# Reading a nanobody interface with gluconokinase

Target, gluconokinase: MSQDSAPLVVVMGVSGSGKTTVGRSLAQSLGVPYAEGDDFHPEANVAKMRAGHPLDDEDRRPWLEEIARWLTGHADSGGVVTCSALKRRYRDRLASAAPRVFFLHLDGSPELIAARLTARRGHFMPPDLLRTQYADLEPLGEDETGAAVPIDGTPEETATLAHTAVTSP

Starting nanobody: EVQLVESGGGLVQPGGSLTLSCAASGFPVGKYIMAWYRQAPGKKRELVAAILVNGITKYMDSVKGRFTISRDNAKNSVYLQMNSLRAEDTAVYYCARISFFDFEVSSWGQGTLVTVSS

A model of the two together, with the target as the first chain:
């Protein structure tokens, strides 16, 4: 794979969809750098979430700007970054920084995600988080560069679907 | 580069104690939920204990009162004190970093083996 054709991917989806697991596997299989998008949150966002308050669009702006800067810096090398990117306007901001970016949506039903979170044993997720995320989720539009892949299978099967979607658009 | 390195595993008699350590690098442990998971042969990996960003701790039922998770931000480390060990506690123990924003495990350690046998 030539460096000029190396994919640049945002792995998106709700909490519990497997963004980190699939994103790391995808970056390894594509031979490109990987970044955890949540690592880019400013301390103010951490403090707000620690206090039990949800983030609004203004809180997300500096976070999305840092992810956008990462995408611009990896336009030639390719890369994989995770970002929930649930709303179209968030995705539009990222795409404006790197127009060739591919949005990979790890797409699962609320029932599937809830079952996965229950099976992990441990109940520290805030109440209503999943409901709020599905209320925020705006699926990929036909004019967006990307694909939705189902997450019903194993992580390995999902990673294979992800690789195929990214390399065979 | 994010790294989690576990240590402190070993062979111990039933009723004994061990302290597991997790040295983290590349991120501050206080910004994330830190957790210990374990995986016995033929079993699913399961959450054992977690410490939230605000310091609240959570434990699986079978270890409550026997295990204590703690963190030391100055040493950037997380610990699991395991007391009153039982044969069923035999497993590979993994340190994990969980994002406070989406509650997914974002990094795993390589694991340390704890064997509880007479």
């Amino acid at each position: 794979m030539s460096q000029d054709s190396a994919p640049l991917v945002v792995v998106m989806g709700v909490s519990g969809s497997g963004k980190t697991t699939v994103g790391r596997s995808l970056a390894q299989s594509l031979g490109v750098p990987y970044a955890e998008g949540d690592d880019f949150h400013p301390e103010a966002n951490v403090a707000k979430m620690r206090a039990g308050h949800p983030l609004d669009d203004e809180d997300r702006r500096p976070w999305l700007e840092e992810i956008a800067r990462w995408l611009t810096g990896h336009a030639d090398s390719g890369g994989v970054v995770t970002c929930s990117a649930l709303k179209r306007r968030y995705r539009d901001r990222l795409a404006s920084a790197a127009p060739r970016v591919f949005f990979l949506h790890l797409d699962g039903s609320p029932e599937l995600i809830a079952a996965r979170l229950t099976a992990r044993r441990g109940h520290f997720m805030p109440p209503d988080l999943l409901r709020t995320q599905y209320a925020d989720l705006e699926p990929l539009g036909e004019d967006e560069t990307g694909a939705a892949v189902p997450i019903d299978g194993t992580p390995e099967e999902t990673a294979t679907l992800a690789h195929t979607a990214v390399t065979s658009p | 580069e994010v790294q989690l390195v576990e240590s402190g595993g070993g062979l111990v008699q039933p009723g004994g104690s061990l302290t597991l350590s997790c040295a983290a690098s590349g991120f501050p442990v206080g910004k994330y939920i830190m957790a210990w998971y374990r995986q016995a042969p033929g079993k699913k990996r399961e959450l054992v204990a977690a410490i939230l960003v605000n310091g609240i701790t959570k434990y699986m039922d079978s270890v409550k009162g026997r295990f204590t998770i703690s963190r030391d931000n100055a040493k950037n480390s997380v610990y699991l004190q395991m007391n009153s060990l039982r044969a069923e506690d035999t497993a590979v123990y993994y340190c994990a970093r969980i994002s406070f924003f989406d509650f997914e495990v974002s990094s795993w350690g390589q694991g340390t083996l704890v064997t509880v046998s007479s």

The target site includes a glycine-rich loop leading into Lys19, Thr20 and Thr21, an acidic patch at Glu36, Asp38 and Asp39, a helix bearing Val46, Met49 and Arg50, and a hydrophobic surface around Phe124. The nanobody meets it mainly through its three binding loops, CDR1 to CDR3. Numbering is sequential along each chain.

All structures and outcomes here come from computational prediction, not measurement. Each round makes substitutions in the incumbent, the best nanobody so far, and compares the variant with it.

## Round 1

What happens when CDR3 changes isoleucine 98 to arginine and aspartate 102 to asparagine? Ile98 rests against target Phe124. Asp102 contacts target Ser15 and forms a salt bridge with Lys19.

Result: Predicted binding is reduced. The variant cannot be placed reliably, so its contacts are unknown. Either a charge beside the aromatic ring or removal of the salt bridge could be responsible.

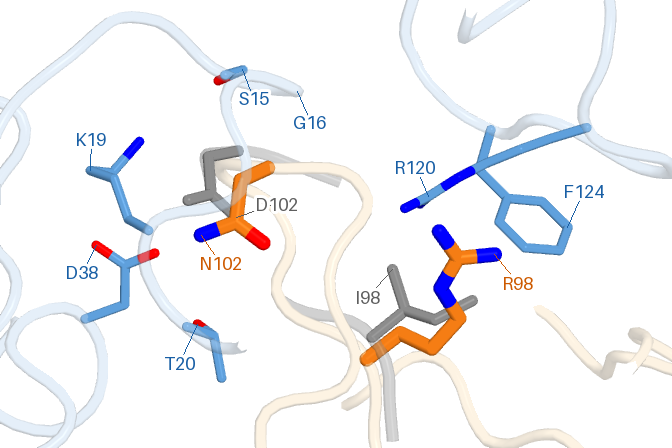
Isoleucine 98 to arginine and aspartate 102 to asparagine near target Lys19 and Phe124, with old side chains gray, new ones orange and target residues blue. The close-ups each come from a single predicted structure, whose polar contacts are dashed; some don't hold up in repeat predictions, and the text doesn't count them.

## Round 2

How do serine 99 to glycine and phenylalanine 103 to histidine fare? In CDR3, Ser99 hydrogen-bonds to target Asp38, while Phe103 nestles among target Phe124, Met125, Pro126 and Leu129.

Result: The pair ranks lower, with no dependable structure. Glycine may loosen the loop, and histidine may be too polar for the hydrophobic surface.

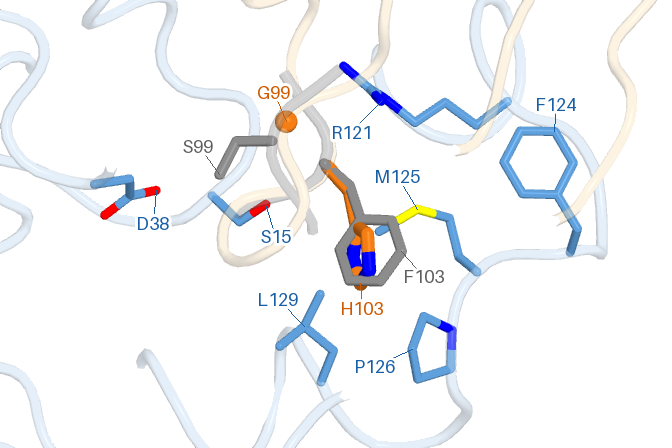
Serine 99 to glycine and phenylalanine 103 to histidine, with target Asp38 and Phe124.

## Round 3

What does aspartate 102 to isoleucine do alone? The aspartate pairs with target Lys19 but also lies near the like charge of target Asp38.

Result: This is a predicted loss, and the binding geometry is uncertain. Pairing with the lysine is probably worth more than relief from the nearby repulsion.

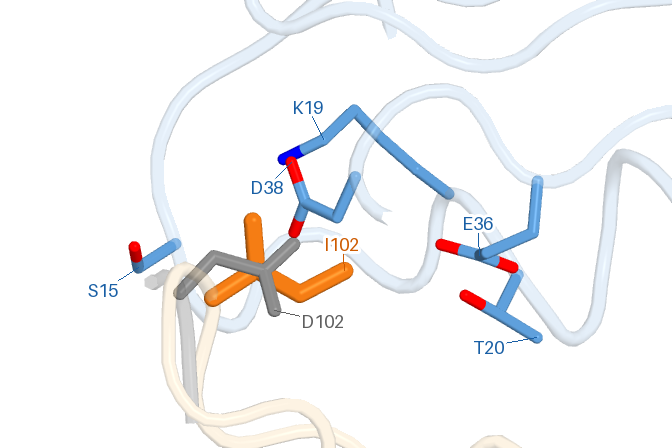
Aspartate 102 to isoleucine, with target Ser15, Lys19 and Asp38.

## Round 4

What follows from tyrosine 32 to arginine with aspartate 102 to tyrosine? Tyr32, in CDR1, hydrogen-bonds to target Asp39, and Asp102 pairs with target Lys19.

Result: The modelled interaction gets weaker, and no trustworthy placement emerges. All three replacements of Asp102 remove its charge and accompany a loss, suggesting that the acid matters, though Arg32 may contribute here.

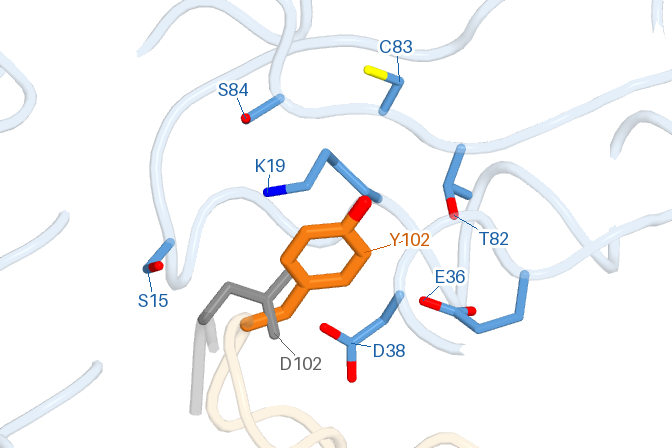
Aspartate 102 to tyrosine, with target Lys19, Glu36 and Asp38.

## Round 5

How does the nanobody respond to serine 99 to arginine and glutamate 104 to valine? Ser99 bonds to target Asp38. Glu104, in CDR3, hydrogen-bonds to the target backbone from Ser17 to Lys19 and pairs with that lysine's charge.

Result: Predicted binding is reduced, so the starting design remains the incumbent. The new contacts are unresolved, but valine cannot reproduce glutamate's polar bonds, and arginine may be too bulky.

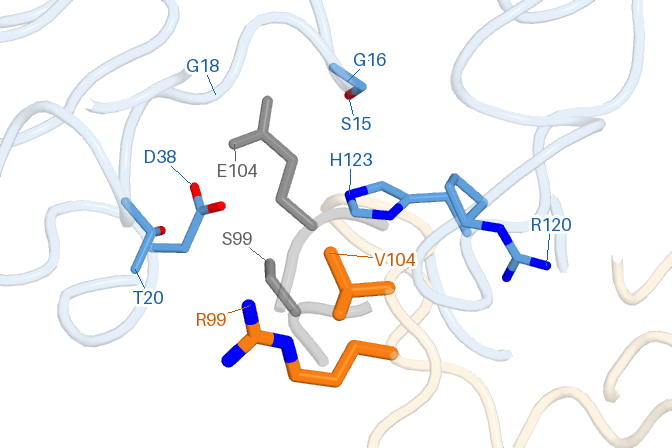
Serine 99 to arginine and glutamate 104 to valine, with target Gly18 and Asp38.

## Round 6

What comes of serine 99 to threonine and phenylalanine 101 to aspartate? Ser99 bonds to target Asp38, and its CDR3 neighbour Phe101 lies against target residues including Asp38, His41, Val46 and Met49.

Result: A predicted gain makes this the incumbent. Thr99 touches target Glu36, and the Asp101 backbone hydrogen-bonds to target Ser15 and Asp38. Binder Phe100 also gains a backbone bond to Asp38, while binder Asp102 no longer sits near that acid. The loop appears to settle differently, perhaps offsetting the like charges of Asp101 and target Asp38. Neither substitution can be credited alone.

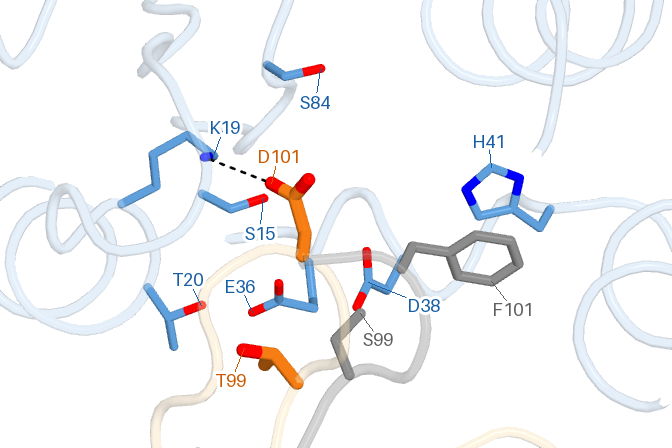
Serine 99 to threonine and phenylalanine 101 to aspartate, with target Ser15, Glu36 and Asp38.

## Round 7

What is the effect of phenylalanine 103 to asparagine? The ring currently touches target Phe124, Met125 and Leu129.

Result: The variant ranks lower. Asn103 hydrogen-bonds to target Ser15 and touches His123, but leaves the hydrophobic cluster. The polar bond apparently cannot repay the lost burial of the ring.

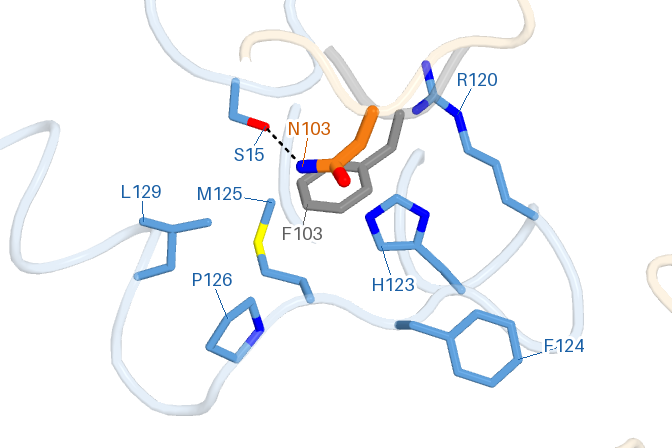
Phenylalanine 103 to asparagine, with target Ser15, His123 and Phe124.

## Round 8

How does serine 106 to arginine fare? This CDR3 serine bonds through its backbone to target Arg24.

Result: The modelled interaction gets weaker. Arg106 keeps the backbone bond, touches target Glu36 and forms a salt bridge with Asp39, but binder Arg97 loses its own bridge to that aspartate. The likely net effect is one bridge traded for another, plus repulsion from nearby target Arg24.

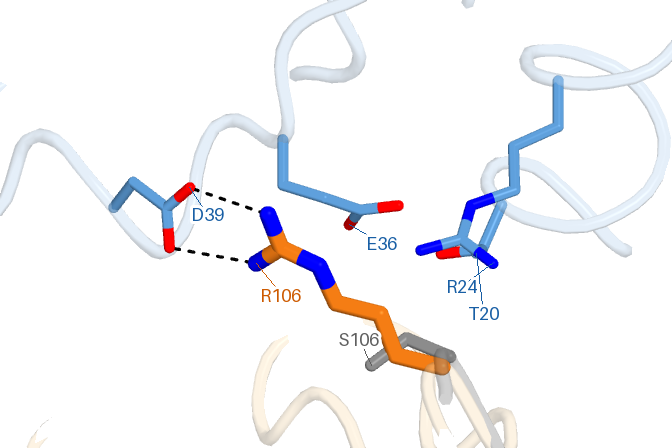
Serine 106 to arginine, with target Arg24, Glu36 and Asp39.

## Round 9

What happens with asparagine 54 to proline and glutamate 104 to arginine? Asn54, in CDR2, touches target Arg50. Glu104 now hydrogen-bonds to the backbone of target Gly18 and Thr21.

Result: The predicted loss is large, with no reliable complex to inspect. Backbone NH groups at the start of a helix suit a negative charge, so arginine is plausibly a mismatch. Proline may also distort CDR2.

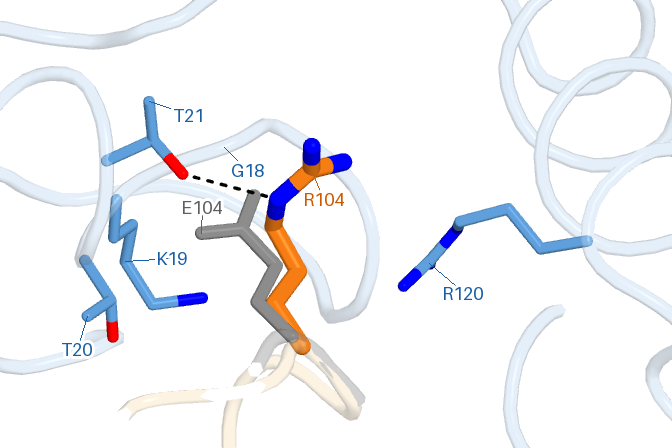
Glutamate 104 to arginine, with target Gly18, Thr20 and Thr21.

## Round 10

What does glutamate 104 to aspartate do? Besides its hydrogen bonds to the target backbone, the glutamate rests against target Gly18 and Thr20.

Result: Predicted binding is essentially unchanged, and the incumbent keeps Glu104. Asp104 bonds to target Thr20 and Thr21 and forms salt bridges with Arg120 and Arg121. Either acid seems to serve, with no evident net benefit from the added bridges.

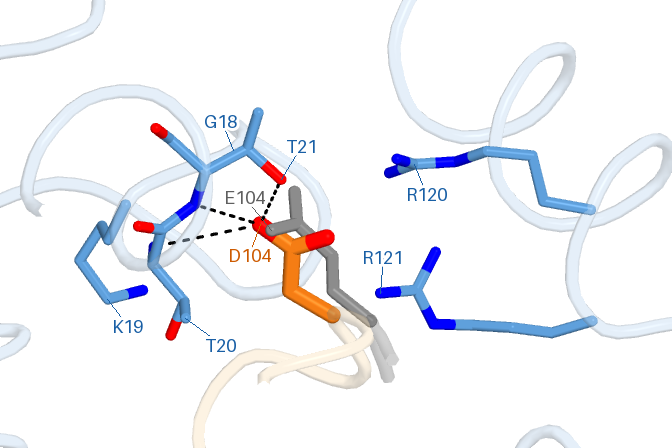
Glutamate 104 to aspartate, with target Thr20, Thr21, Arg120 and Arg121.

## Round 11

What follows from valine 53 to leucine? This CDR2 valine sits against target Met49 and Arg50.

Result: Predicted binding is improved, and Leu53 is carried forward. It touches only target Arg50. Elsewhere, binder Lys58 loses contact with target Phe124, and Glu104 loses its bond to target Gly18. Leucine may fit the helix surface better, but the contacts do not explain the gain.

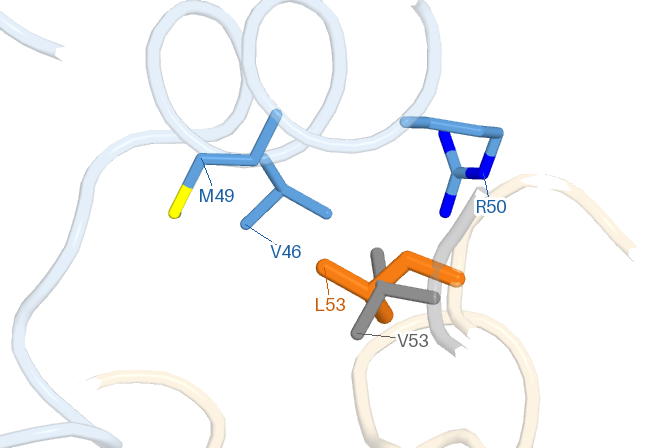
Valine 53 to leucine, with target Val46, Met49 and Arg50.

## Round 12

How do glycine 30 to glutamate and glutamate 104 to tryptophan fare? The backbone of Gly30, in CDR1, bonds to target Arg50, while Glu104 bonds to target Thr20 and Thr21.

Result: The variant ranks far lower and cannot be positioned with confidence. A bulky, neutral ring probably cannot replace the acid at 104, although an effect of Glu30 is not excluded.

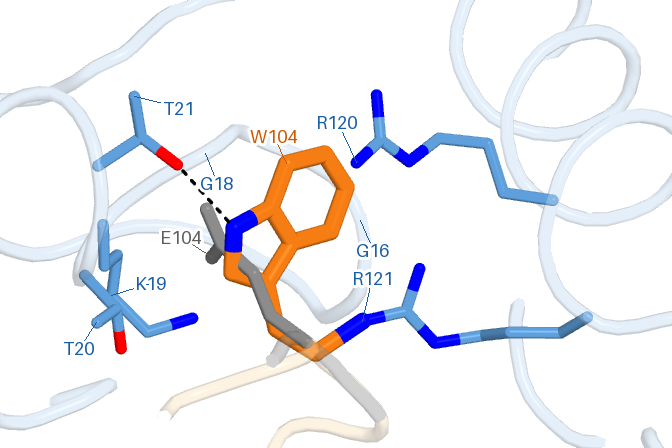
Glutamate 104 to tryptophan, with target Gly18, Thr20 and Thr21.

## Round 13

What comes of arginine 97 to tryptophan and threonine 99 to glutamine? In CDR3, Arg97 forms a salt bridge with target Asp39, and Thr99 touches target Glu36.

Result: The modelled interaction gets much weaker, leaving the geometry in doubt. Tryptophan cannot keep the salt bridge, and either new side chain might crowd the acidic patch.

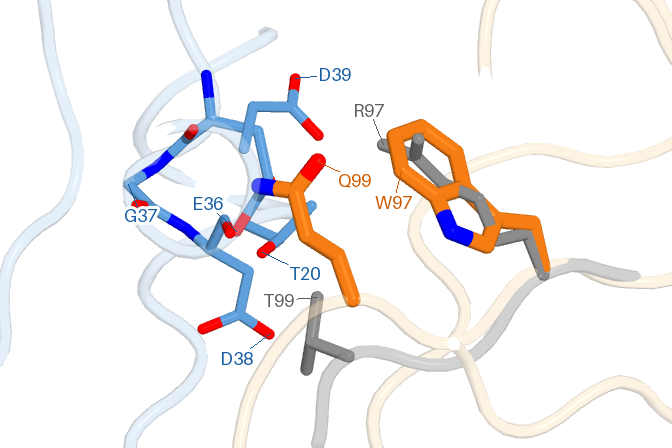
Arginine 97 to tryptophan and threonine 99 to glutamine, overlaid on the earlier design's pose, with target Glu36, Asp38 and Asp39.

## Round 14

What happens when CDR1 changes glycine 30 to glutamine and lysine 31 to asparagine? Gly30 bonds to target Arg50. Lys31 touches target Val46 and bonds to the backbone of target His41.

Result: The pair ranks higher and joins the incumbent. Gln30 retains the backbone bond. Asn31 still touches target Val46 but now hydrogen-bonds to Arg50 instead of His41. A neutral amide may suit the arginine's surroundings better than a positive lysine, though the two substitutions are not tested separately.

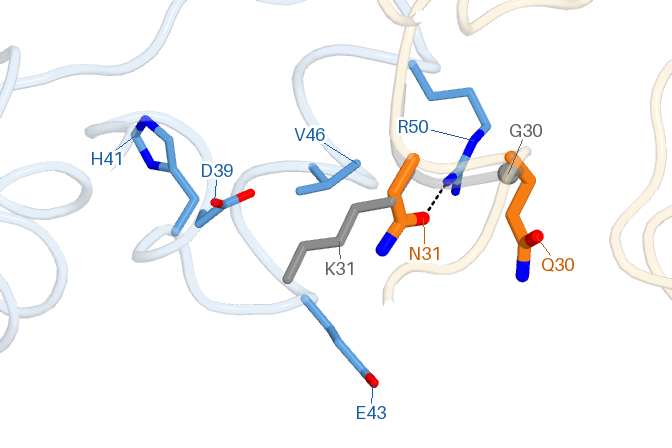
Glycine 30 to glutamine and lysine 31 to asparagine, with target His41, Val46 and Arg50.

## Round 15

What is the effect of tyrosine 32 to phenylalanine with phenylalanine 100 to glutamate? Tyr32 hydrogen-bonds to target Asp39. Phe100 bonds through its backbone to target Asp38 and lies against Asp38, His41 and Met49.

Result: Predicted binding is sharply reduced. Phe32 touches target Asp38 and Asp39 without hydrogen bonds, and Glu100 only grazes Asp38. Binder Ile33 and Ile98 lose contact with target Phe124, although Lys58 regains it. The missing hydroxyl, the lost ring and an extra acid near the acidic patch could each contribute.

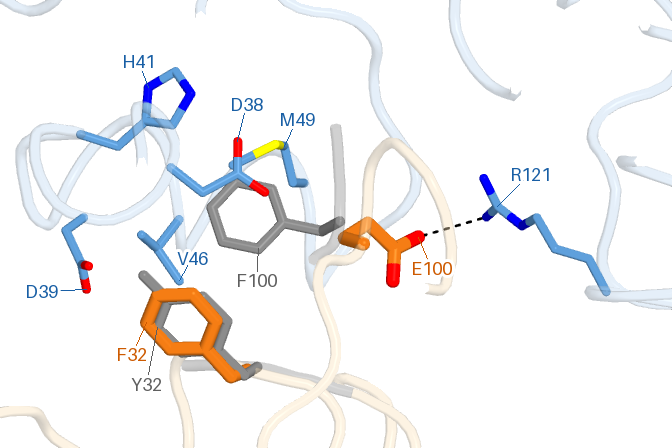
Tyrosine 32 to phenylalanine and phenylalanine 100 to glutamate, with target Asp38, Asp39, His41 and Met49.

## The highest-ranked design

The best design overall comes from round 14: EVQLVESGGGLVQPGGSLTLSCAASGFPVQNYIMAWYRQAPGKKRELVAAILLNGITKYMDSVKGRFTISRDNAKNSVYLQMNSLRAEDTAVYYCARITFDDFEVSSWGQGTLVTVSS

It differs from the start by Gln30, Asn31, Leu53, Thr99 and Asp101. It ranks far higher, and its interface is predicted with moderate confidence.

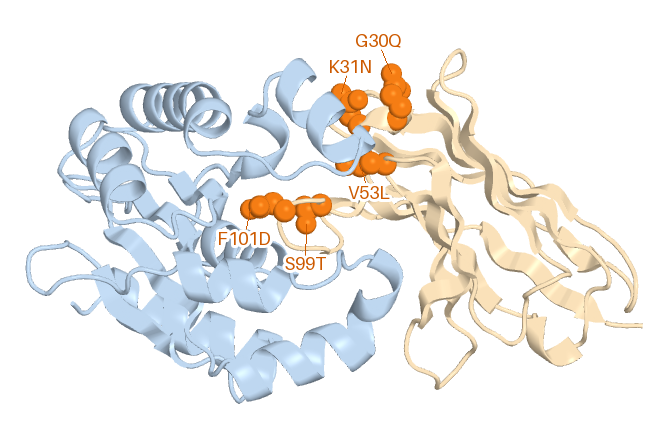
The whole final complex, with the target pale blue, the nanobody pale orange and side chains that differ from the start as orange spheres.

## What this target wants from a binder

The predictions favor two acids at the target's glycine-rich loop and adjoining helix: binder Asp102 beside target Lys19, and glutamate or aspartate at 104. They also favor hydrophobic cover for target Phe124, supplied by binder Phe103 along with Ile33, Leu47, Leu52 and Ile98.

At the acidic patch, the favored nanobody keeps Tyr32 and Arg97 as partners for target Asp39, and combines Thr99 and Asp101 around an aromatic Phe100. Near target Arg50, the preference is for leucine at 53 and the amide pair at 30 and 31.

The predictions argue against removing the charge at 102 or 104, making 103 polar, or adding an arginine at 106 that competes with Arg97. Long side chains at 99 and an acid at 100 also look unfavorable, though that evidence comes only from paired substitutions.